Mutating a nanobody against ThiS

The target is the bacterial thiamine biosynthesis protein ThiS.

Target sequence: MNLHINGENVEVPVTLVFVQDLLLHFGLEEKVVIVELNGNILEKADHQTTRLSDGDRIEIVHFVGGG

Starting nanobody, numbered sequentially along its chain: EVQLVESGGGVVQPGGSLRLSCAASGFTVSDYDMHWVRQAPGKGPEWVSSIKRRSGTTLYADSVKGRFTISRDNSKNTLYLQMNSLRPEDTALYYCARTERARSPGGWVIKYADYSSQGTLVTVSS

Computed backbone of the complex, before any changes:
Amino acid sequence: MNLHINGENVEVPVTLVFVQDLLLHFGLEEKVVIVELNGNILEKADHQTTRLSDGDRIEIVHFVGGG
Amino acid sequence: EVQLVESGGGVVQPGGSLRLSCAASGFTVSDYDMHWVRQAPGKGPEWVSSIKRRSGTTLYADSVKGRFTISRDNSKNTLYLQMNSLRPEDTALYYCARTERARSPGGWVIKYADYSSQGTLVTVSS
């Protein structure tokens, strides 16, 4: 499955079904993130129920701090 | 050198208003996605609001929609957060952050926002 993540095409396993699966795939499941899917901000609760489709446009920003 | 300096915090009663400022130097604020993040005592960080580079599209967490307004003033190179109808649960240290890009070892582009400045403290109590 090909996704457009943060401005670039990324091939991911077709076994990823939900947005939360994508976050787990990249090691972001425990990070504070914003996810935007096809121009729409997803609430944290929607990560587990929102399906990925081939060609989806996704922006993921994670917040780091607390030196 | 990139710097962000937050100000405008203080103590207010519930229902009050404050305007936070984030003065930027070393870059042009409208060239980057900008964010407000807050951290309440004893809690992890919480995203509050963003404004996208170029378009200026604004985004808000559900907990603040209708009460907070993010904006920028390009002539002052400054980001703002107008906070109205403040509640005790809005008590936190507020940070601004700029989106950064890096490439992961796996080759995909990471976007992150660093909020390691001092922040500005907002206390909402009666």
């Amino acid at each position: 499955m090909n996704l457009h993540i943060n401005g670039e095409n990324v091939e991911v396993p077709v076994t990823l079904v939900f947005v939360q699966d994508l976050l787990l795939h990249f090691g972001l499941e425990e990070k504070v993130v914003i996810v935007e899917l096809n121009g729409n901000i997803l609430e944290k609760a929607d990560h587990q129920t929102t399906r990925l489709s081939d060609g989806d446009r996704i922006e993921i920003v994670h917040f780091v701090g607390g030196g | 050198e990139v710097q962000l300096v937050e100000s405008g915090g203080g103590v207010v009663q519930p229902g009050g208003s404050l305007r936070l400022s984030c003065a930027a130097s070393g870059f042009t604020v409208s060239d980057y996605d900008m964010h407000w993040v807050r951290q309440a005592p004893g809690k992890g960080p919480e995203w509050v609001s963003s404004i996208k580079r170029r378009s200026g599209t604004t985004l808000y967490a559900d907990s603040v929609k209708g009460r907070f307004t993010i904006s920028r003033d390009n002539s002052k190179n400054t980001l703002y957060l107008q906070m109205n109808s403040l509640r005790p649960e809005d008590t936190a240290l507020y940070y601004c952050a700029r989106t950064e890009r890096a490439r992961s070892p796996g080759g995909w582009v990471i976007k992150y926002a660093d909020y390691s400045s001092q922040g500005t403290l907002v206390t909402v109590s009666s």

Every structure and outcome here is computed, not measured, and each design is judged at its predicted interface.

1. Binder Val109, in the long CDR3 loop, rests against target Asn6 and Glu8 and hydrogen-bonds to Asn6 through its backbone. Does the p.Val109Thr variant retain less predicted affinity than the starting design? Result: Yes, far less. No reliable bound arrangement emerges, so its contacts are unknown. Threonine keeps valine's shape but trades a methyl for a hydroxyl, which suggests that polarity so near the backbone is costly here.

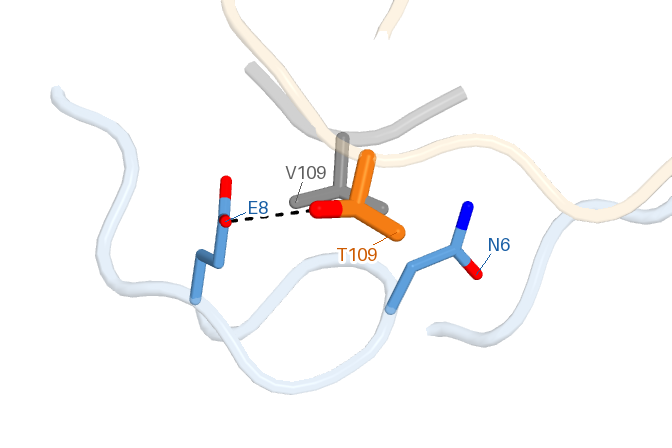
Binder p.Val109Thr beside target Asn6 and Glu8, with the old side chain gray, the new one orange and target residues blue. Here and below, any dashes link polar atoms that lie close in one sampled model; the text counts only contacts that most of the models share.

2. Binder Leu59, at the edge of CDR2, lies against target Ile41, while Arg101 in CDR3 only grazes target Asn6. Do p.Leu59Trp and p.Arg101Gln make this a better binder? Result: Yes, they are predicted to, and both enter the running best. Trp59 keeps the Ile41 contact and also reaches target Glu36, whereas Gln101 makes no lasting contact. The broad indole ring plausibly covers more surface, though this design cannot separate the two mutations.

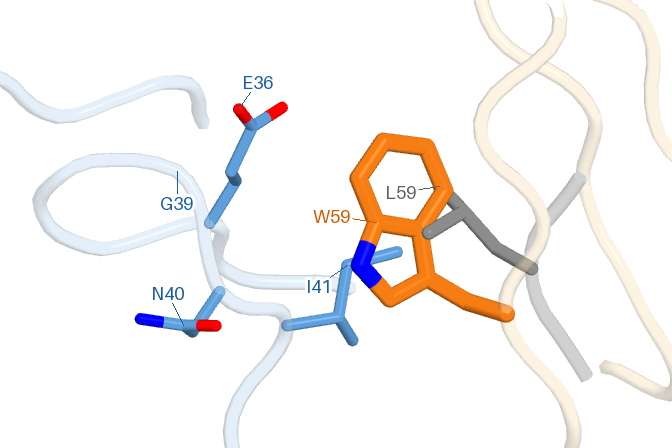
Binder p.Leu59Trp with target Glu36, Gly39, Asn40 and Ile41.

3. Binder Trp108, in CDR3, sits on a hydrophobic patch formed by target Ile5, Phe26 and Leu28. In which direction, if any, does p.Trp108Val move binding? Result: Downward: predicted binding deteriorates. Valine touches Ile5 and Phe26 but misses Leu28. Binder Val109 and Ala113 each lose a backbone hydrogen bond, although binder Lys52 gains a salt bridge to target Glu59. The smaller side chain probably underfills the patch and lets the loop shift.

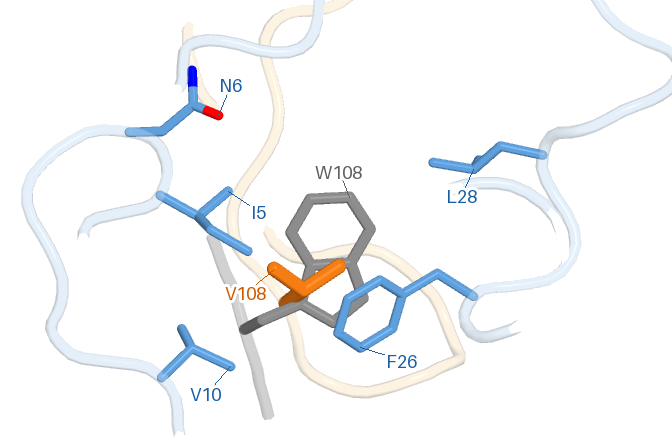
Binder p.Trp108Val with target residues including Ile5, Phe26 and Leu28.

4. Binder Lys52 in CDR2 and Arg103 in CDR3 form salt bridges with target Glu36 and Glu8, respectively. Does a variant with p.Lys52Asn and p.Arg103Tyr retain less affinity than the running best? Result: Yes, it is predicted to retain less. Neither new residue holds a contact, and binder Trp59 loses touch with Glu36. Removing two positive charges from opposite an acidic surface is the likely cost, with each one's share unknown.

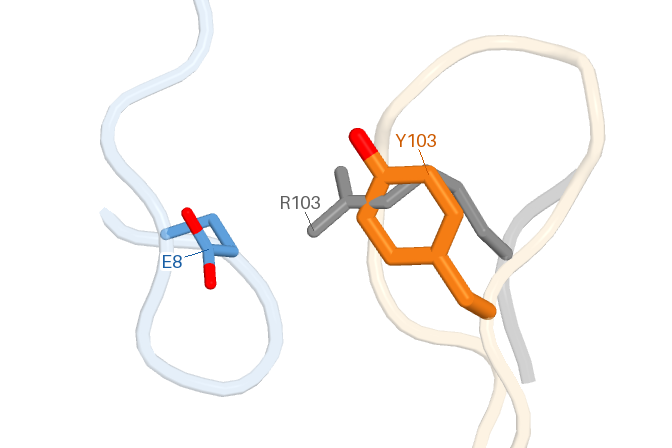
Binder p.Arg103Tyr with target Glu8.

5. Binder Ser50, at the base of CDR2, just brushes target Ile34. Does p.Ser50Ala make this a better binder? Result: No, a worse one in the prediction. Ala50 has no steady partner on the target. Binder Thr99 now meets target Val61, while binder Trp59 loses target Glu36. The serine hydroxyl may help position its neighbours, which would make the effect indirect.

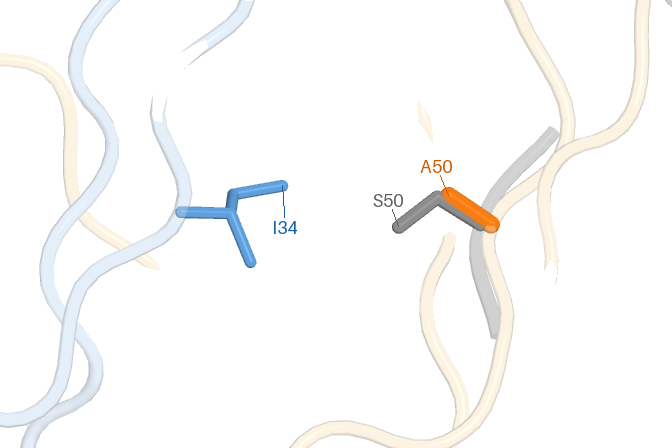
Binder p.Ser50Ala with target Ile34.

6. Binder Val109 contacts target Asn6 and Glu8. Binder Tyr115, at the end of CDR3, lies along target Phe63, Val64 and Gly65, with a backbone hydrogen bond to Val64. Which way, if at all, does binding move with p.Val109Arg and p.Tyr115Gln? Result: Neither way: computed binding is about the same, and the running best stands. Arg109 adds a salt bridge to Glu8 and a hydrogen bond to the Asn6 backbone. Gln115 keeps the backbone bond but loses the ring's packing, and binder Trp108 loses target Ile5. Gains and losses may cancel.

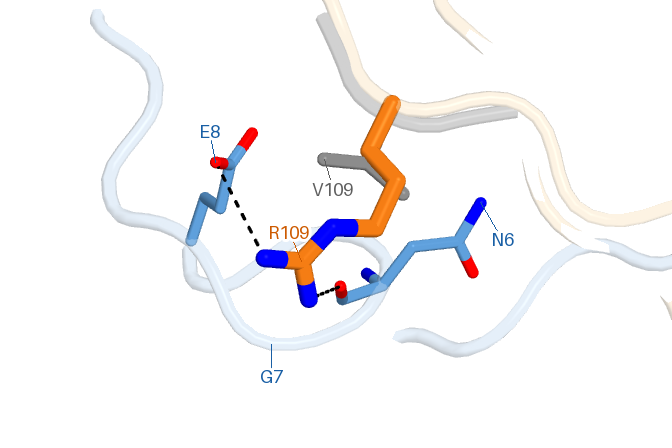
Binder p.Val109Arg with target Asn6, Gly7 and Glu8.

7. Binder Thr99, early in CDR3, skims target Val61, and binder Trp108 covers target Ile5, Phe26 and Leu28. Does a variant with p.Thr99Val and p.Trp108Phe retain less affinity than the running best? Result: Yes, much less is predicted. The complex is too uncertain for its contacts to explain why. A smaller ring may cover the patch poorly, in keeping with design 3, but losing the threonine hydroxyl could also matter.

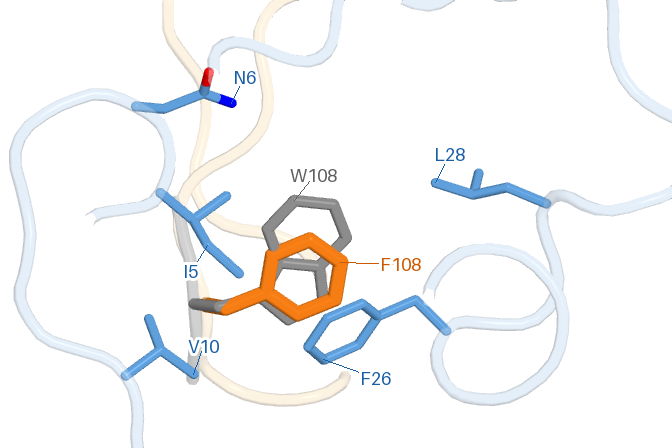
Binder p.Trp108Phe with target residues including Ile5, Phe26 and Leu28.

8. Binder Trp59 spans target Glu36 and Ile41, while binder Val109 meets target Asn6 and Glu8. Do p.Trp59Leu and p.Val109Leu make this a better binder? Result: No, a far worse one as modelled. Leu59 loses Glu36 and Leu109 loses Glu8. Despite some new packing elsewhere, binder Ala113 and Tyr115 both lose their backbone hydrogen bonds to target Val64. Loosened pairing with that target strand may contribute, but this design alone cannot assign it to either mutation.

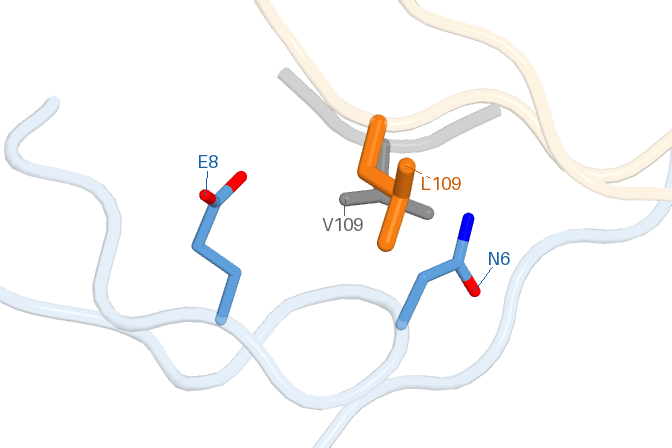
Binder p.Val109Leu with target Asn6 and Glu8.

9. Now take binder Val109 alone, with its contacts to target Asn6 and Glu8. In which direction, if any, does p.Val109Leu move binding? Result: There is no clear predicted change, and valine stays. Leucine gives up Glu8 but keeps both the packing and the backbone hydrogen bond with Asn6. A larger nonpolar residue thus seems acceptable, which points to position 59, or to the combination, as the trouble in design 8.

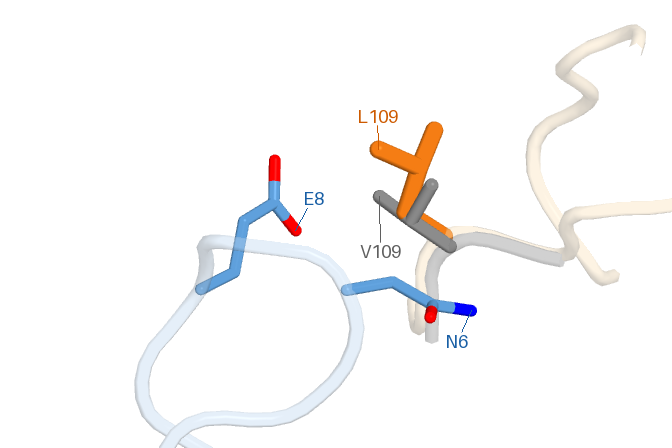
Binder p.Val109Leu beside target Asn6 and Glu8.

10. Binder Ala102, in CDR3, has no consistent contact with the target. Does the p.Ala102Ser variant retain less affinity than the running best? Result: No, it is expected to retain about the same, and the mutation is not kept. Serine finds no partner either. A small change away from the contact surface presumably has little to act on.

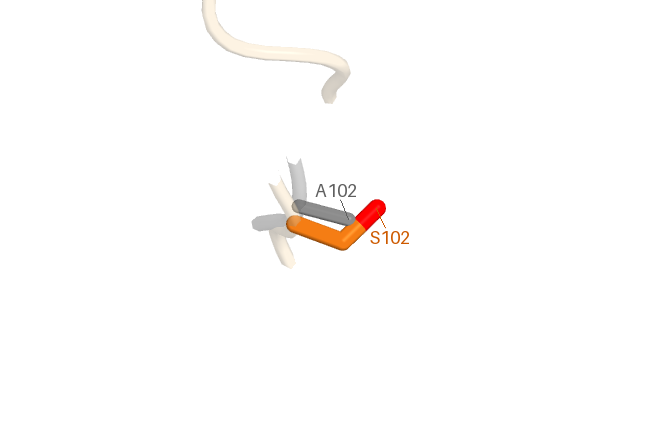
Binder p.Ala102Ser, with no target residue near enough to be drawn.

11. Binder His35, just after CDR1, touches target Phe63, and Asp114 in CDR3 touches target Val64. Do p.His35Ile and p.Asp114Ile make this a better binder? Result: No, the prediction is a much worse one. Ile35 keeps Phe63 and adds target Ile34, but Ile114 hardly reaches Val64. Binder Tyr115 gains a backbone hydrogen bond to target Gly66 while losing Phe63, and binder Trp59 loses target Glu36. One or both branched side chains may disturb the surrounding fit, even though their target partners are hydrophobic.

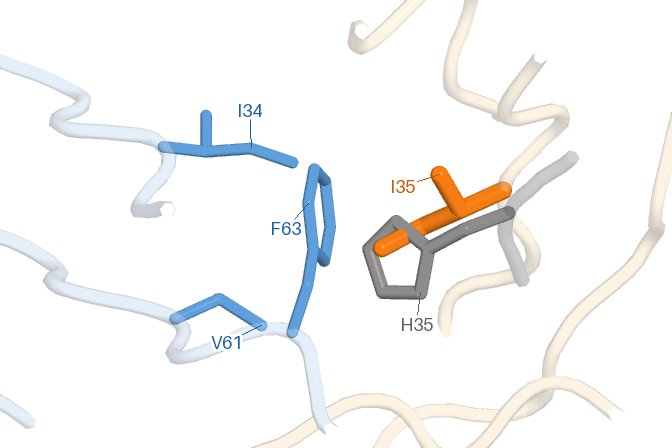
Binder p.His35Ile with target Ile34, Val61 and Phe63.

12. Return to binder Ser50 and its glancing contact with target Ile34. Which way, if at all, does p.Ser50Tyr move binding? Result: Downward: modelled binding weakens. For all its size, tyrosine forms no stable contact, so the contacts do little to explain the drop. Since alanine also does worse, the position may prefer a side chain that is both small and polar.

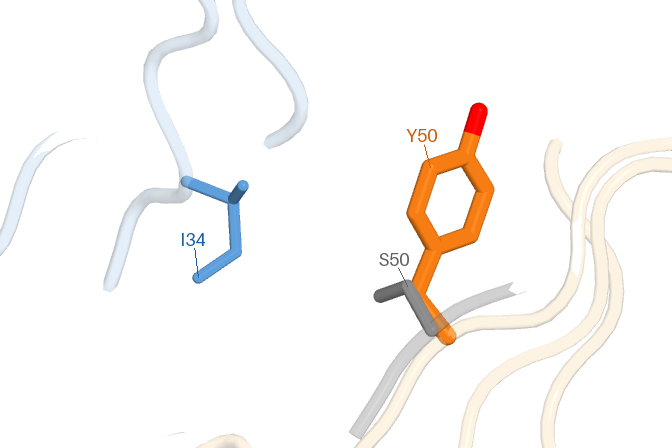
Binder p.Ser50Tyr with target Ile34.

13. Binder Lys111, in CDR3, lies against target Asn6 and Val61, forms a salt bridge with target Glu59 and pairs backbone to backbone with target His62. Does the p.Lys111Tyr variant retain less affinity than the running best? Result: No, it is predicted to hold more, and it becomes the running best. Tyrosine preserves the packing and the backbone pairing, leans on Glu59 and adds a hydrogen bond to the Asn6 backbone. Binder Lys52 now bridges to Glu59, although binder Asp33 comes near that like charge and binder Trp108 loses target Ile5. The ring and its hydroxyl probably improve the fit while another lysine takes over the charge pairing.

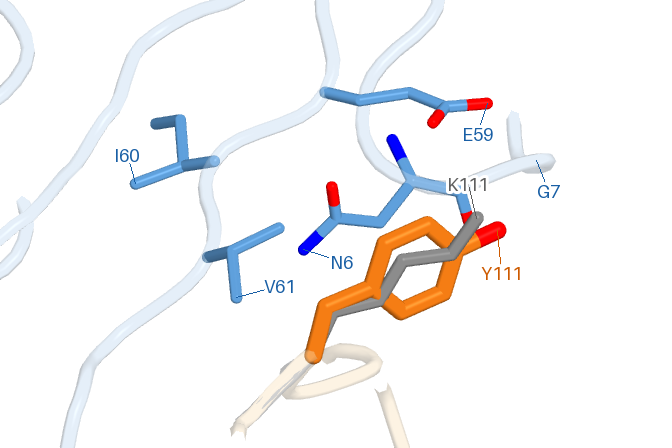
Binder p.Lys111Tyr with target residues including Asn6, Glu59 and Val61.

14. Binder Lys52 now pairs with both target Glu36 and Glu59, and binder Val109 still meets target Asn6 and Glu8. Do p.Lys52Asn and p.Val109Asn make this a better binder? Result: No, a far worse one by computation. Both salt bridges vanish, and binder Trp59 loses Glu36. Asn109 gains a hydrogen bond to the Asn6 backbone but stops packing against that residue. Lost charge pairing and a short polar side chain at 109 are both plausible causes, echoing designs 4 and 1.

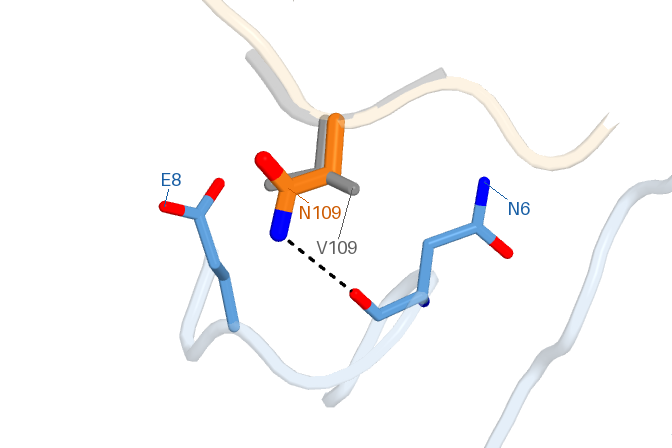
Binder p.Val109Asn with target Asn6 and Glu8.

15. Binder Ala113, in CDR3, nestles against target Phe63 and forms backbone hydrogen bonds with target His62 and Val64. In which direction, if any, does p.Ala113Val move binding? Result: Sharply downward in the prediction, with no trustworthy placement of the binder to inspect. Backbone pairing requires two chains to lie close together, so a reasonable guess is that valine's branched side chain has no room.

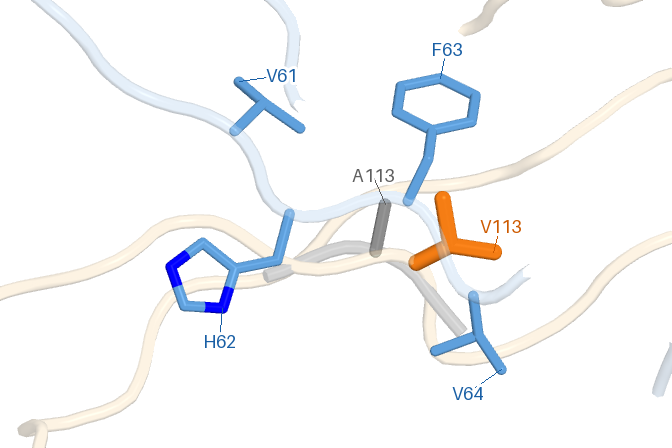
Binder p.Ala113Val with target Val61, His62, Phe63 and Val64.

16. In the running best, binder Trp59 covers target Glu36 and Ile41 and hydrogen-bonds to the backbone of target Gly39. Does the p.Trp59Leu variant retain less affinity? Result: Yes, predicted affinity falls steeply. Leucine keeps only Ile41. Because binder Gln101 stays in place, this reversal isolates the value of tryptophan, which likely comes from a wide ring and a hydrogen-bonding NH group, both of which leucine lacks.

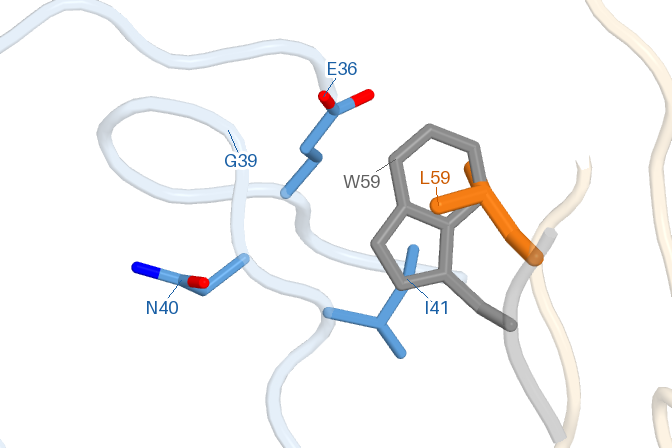
Binder p.Trp59Leu with target Glu36, Gly39, Asn40 and Ile41.

17. Binder Tyr112, in CDR3, makes only faint contact with target Val61, His62 and Val64. Does p.Tyr112His make this a better binder? Result: No, it is predicted to be a worse one. His112 settles against His62, but binder Asp114 loses its contact with Val64. Tyrosine may help shape this stretch of the loop, though the contacts offer only a partial explanation.

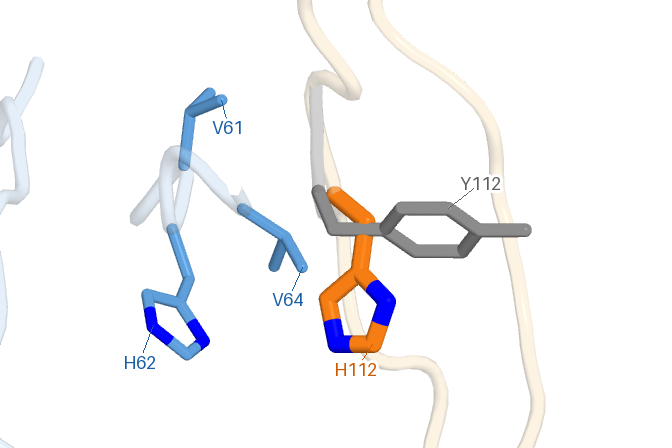
Binder p.Tyr112His with target Val61, His62 and Val64.

The best design overall is design 13, which carries p.Leu59Trp, p.Arg101Gln and p.Lys111Tyr. Its predicted binding is far better than that of the starting design, and its interface is modelled with moderate confidence.

Final nanobody: EVQLVESGGGVVQPGGSLRLSCAASGFTVSDYDMHWVRQAPGKGPEWVSSIKRRSGTTWYADSVKGRFTISRDNSKNTLYLQMNSLRPEDTALYYCARTEQARSPGGWVIYYADYSSQGTLVTVSS

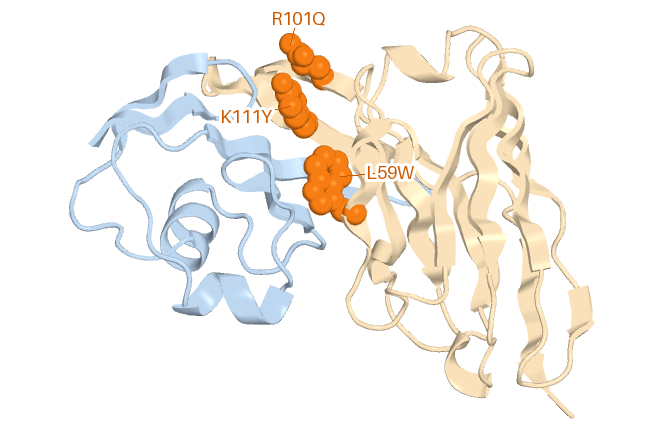
The whole final complex, with the target pale blue, the binder pale orange and the side chains that differ from the start as orange spheres.

So what does ThiS want from a binder? The predictions favor a CDR3 whose backbone, at positions 111, 113 and 115, pairs with the target strand at His62 and Val64, while binder His35, Val37, Trp47 and Tyr115 gather around target Phe63. They favor large aromatic side chains at three binder sites: Trp59 over target Glu36 and Ile41, Trp108 on target Phe26 and Leu28, and Tyr111 against target Asn6, Glu59 and Val61. Positive charges facing target Glu8, Glu36 and Glu59 also appear useful, although binder Lys52 and Arg103 are changed only in paired mutations.

Elsewhere on the binder, the predictions favor a small alanine at 113, a small polar serine at 50 and tyrosine over histidine at 112. Position 109 accepts valine or leucine, and perhaps arginine with its long hydrocarbon stem. They argue against short polar residues at 109, added bulk at 113, smaller side chains at 59 or 108, and isoleucines at 35 and 114 together.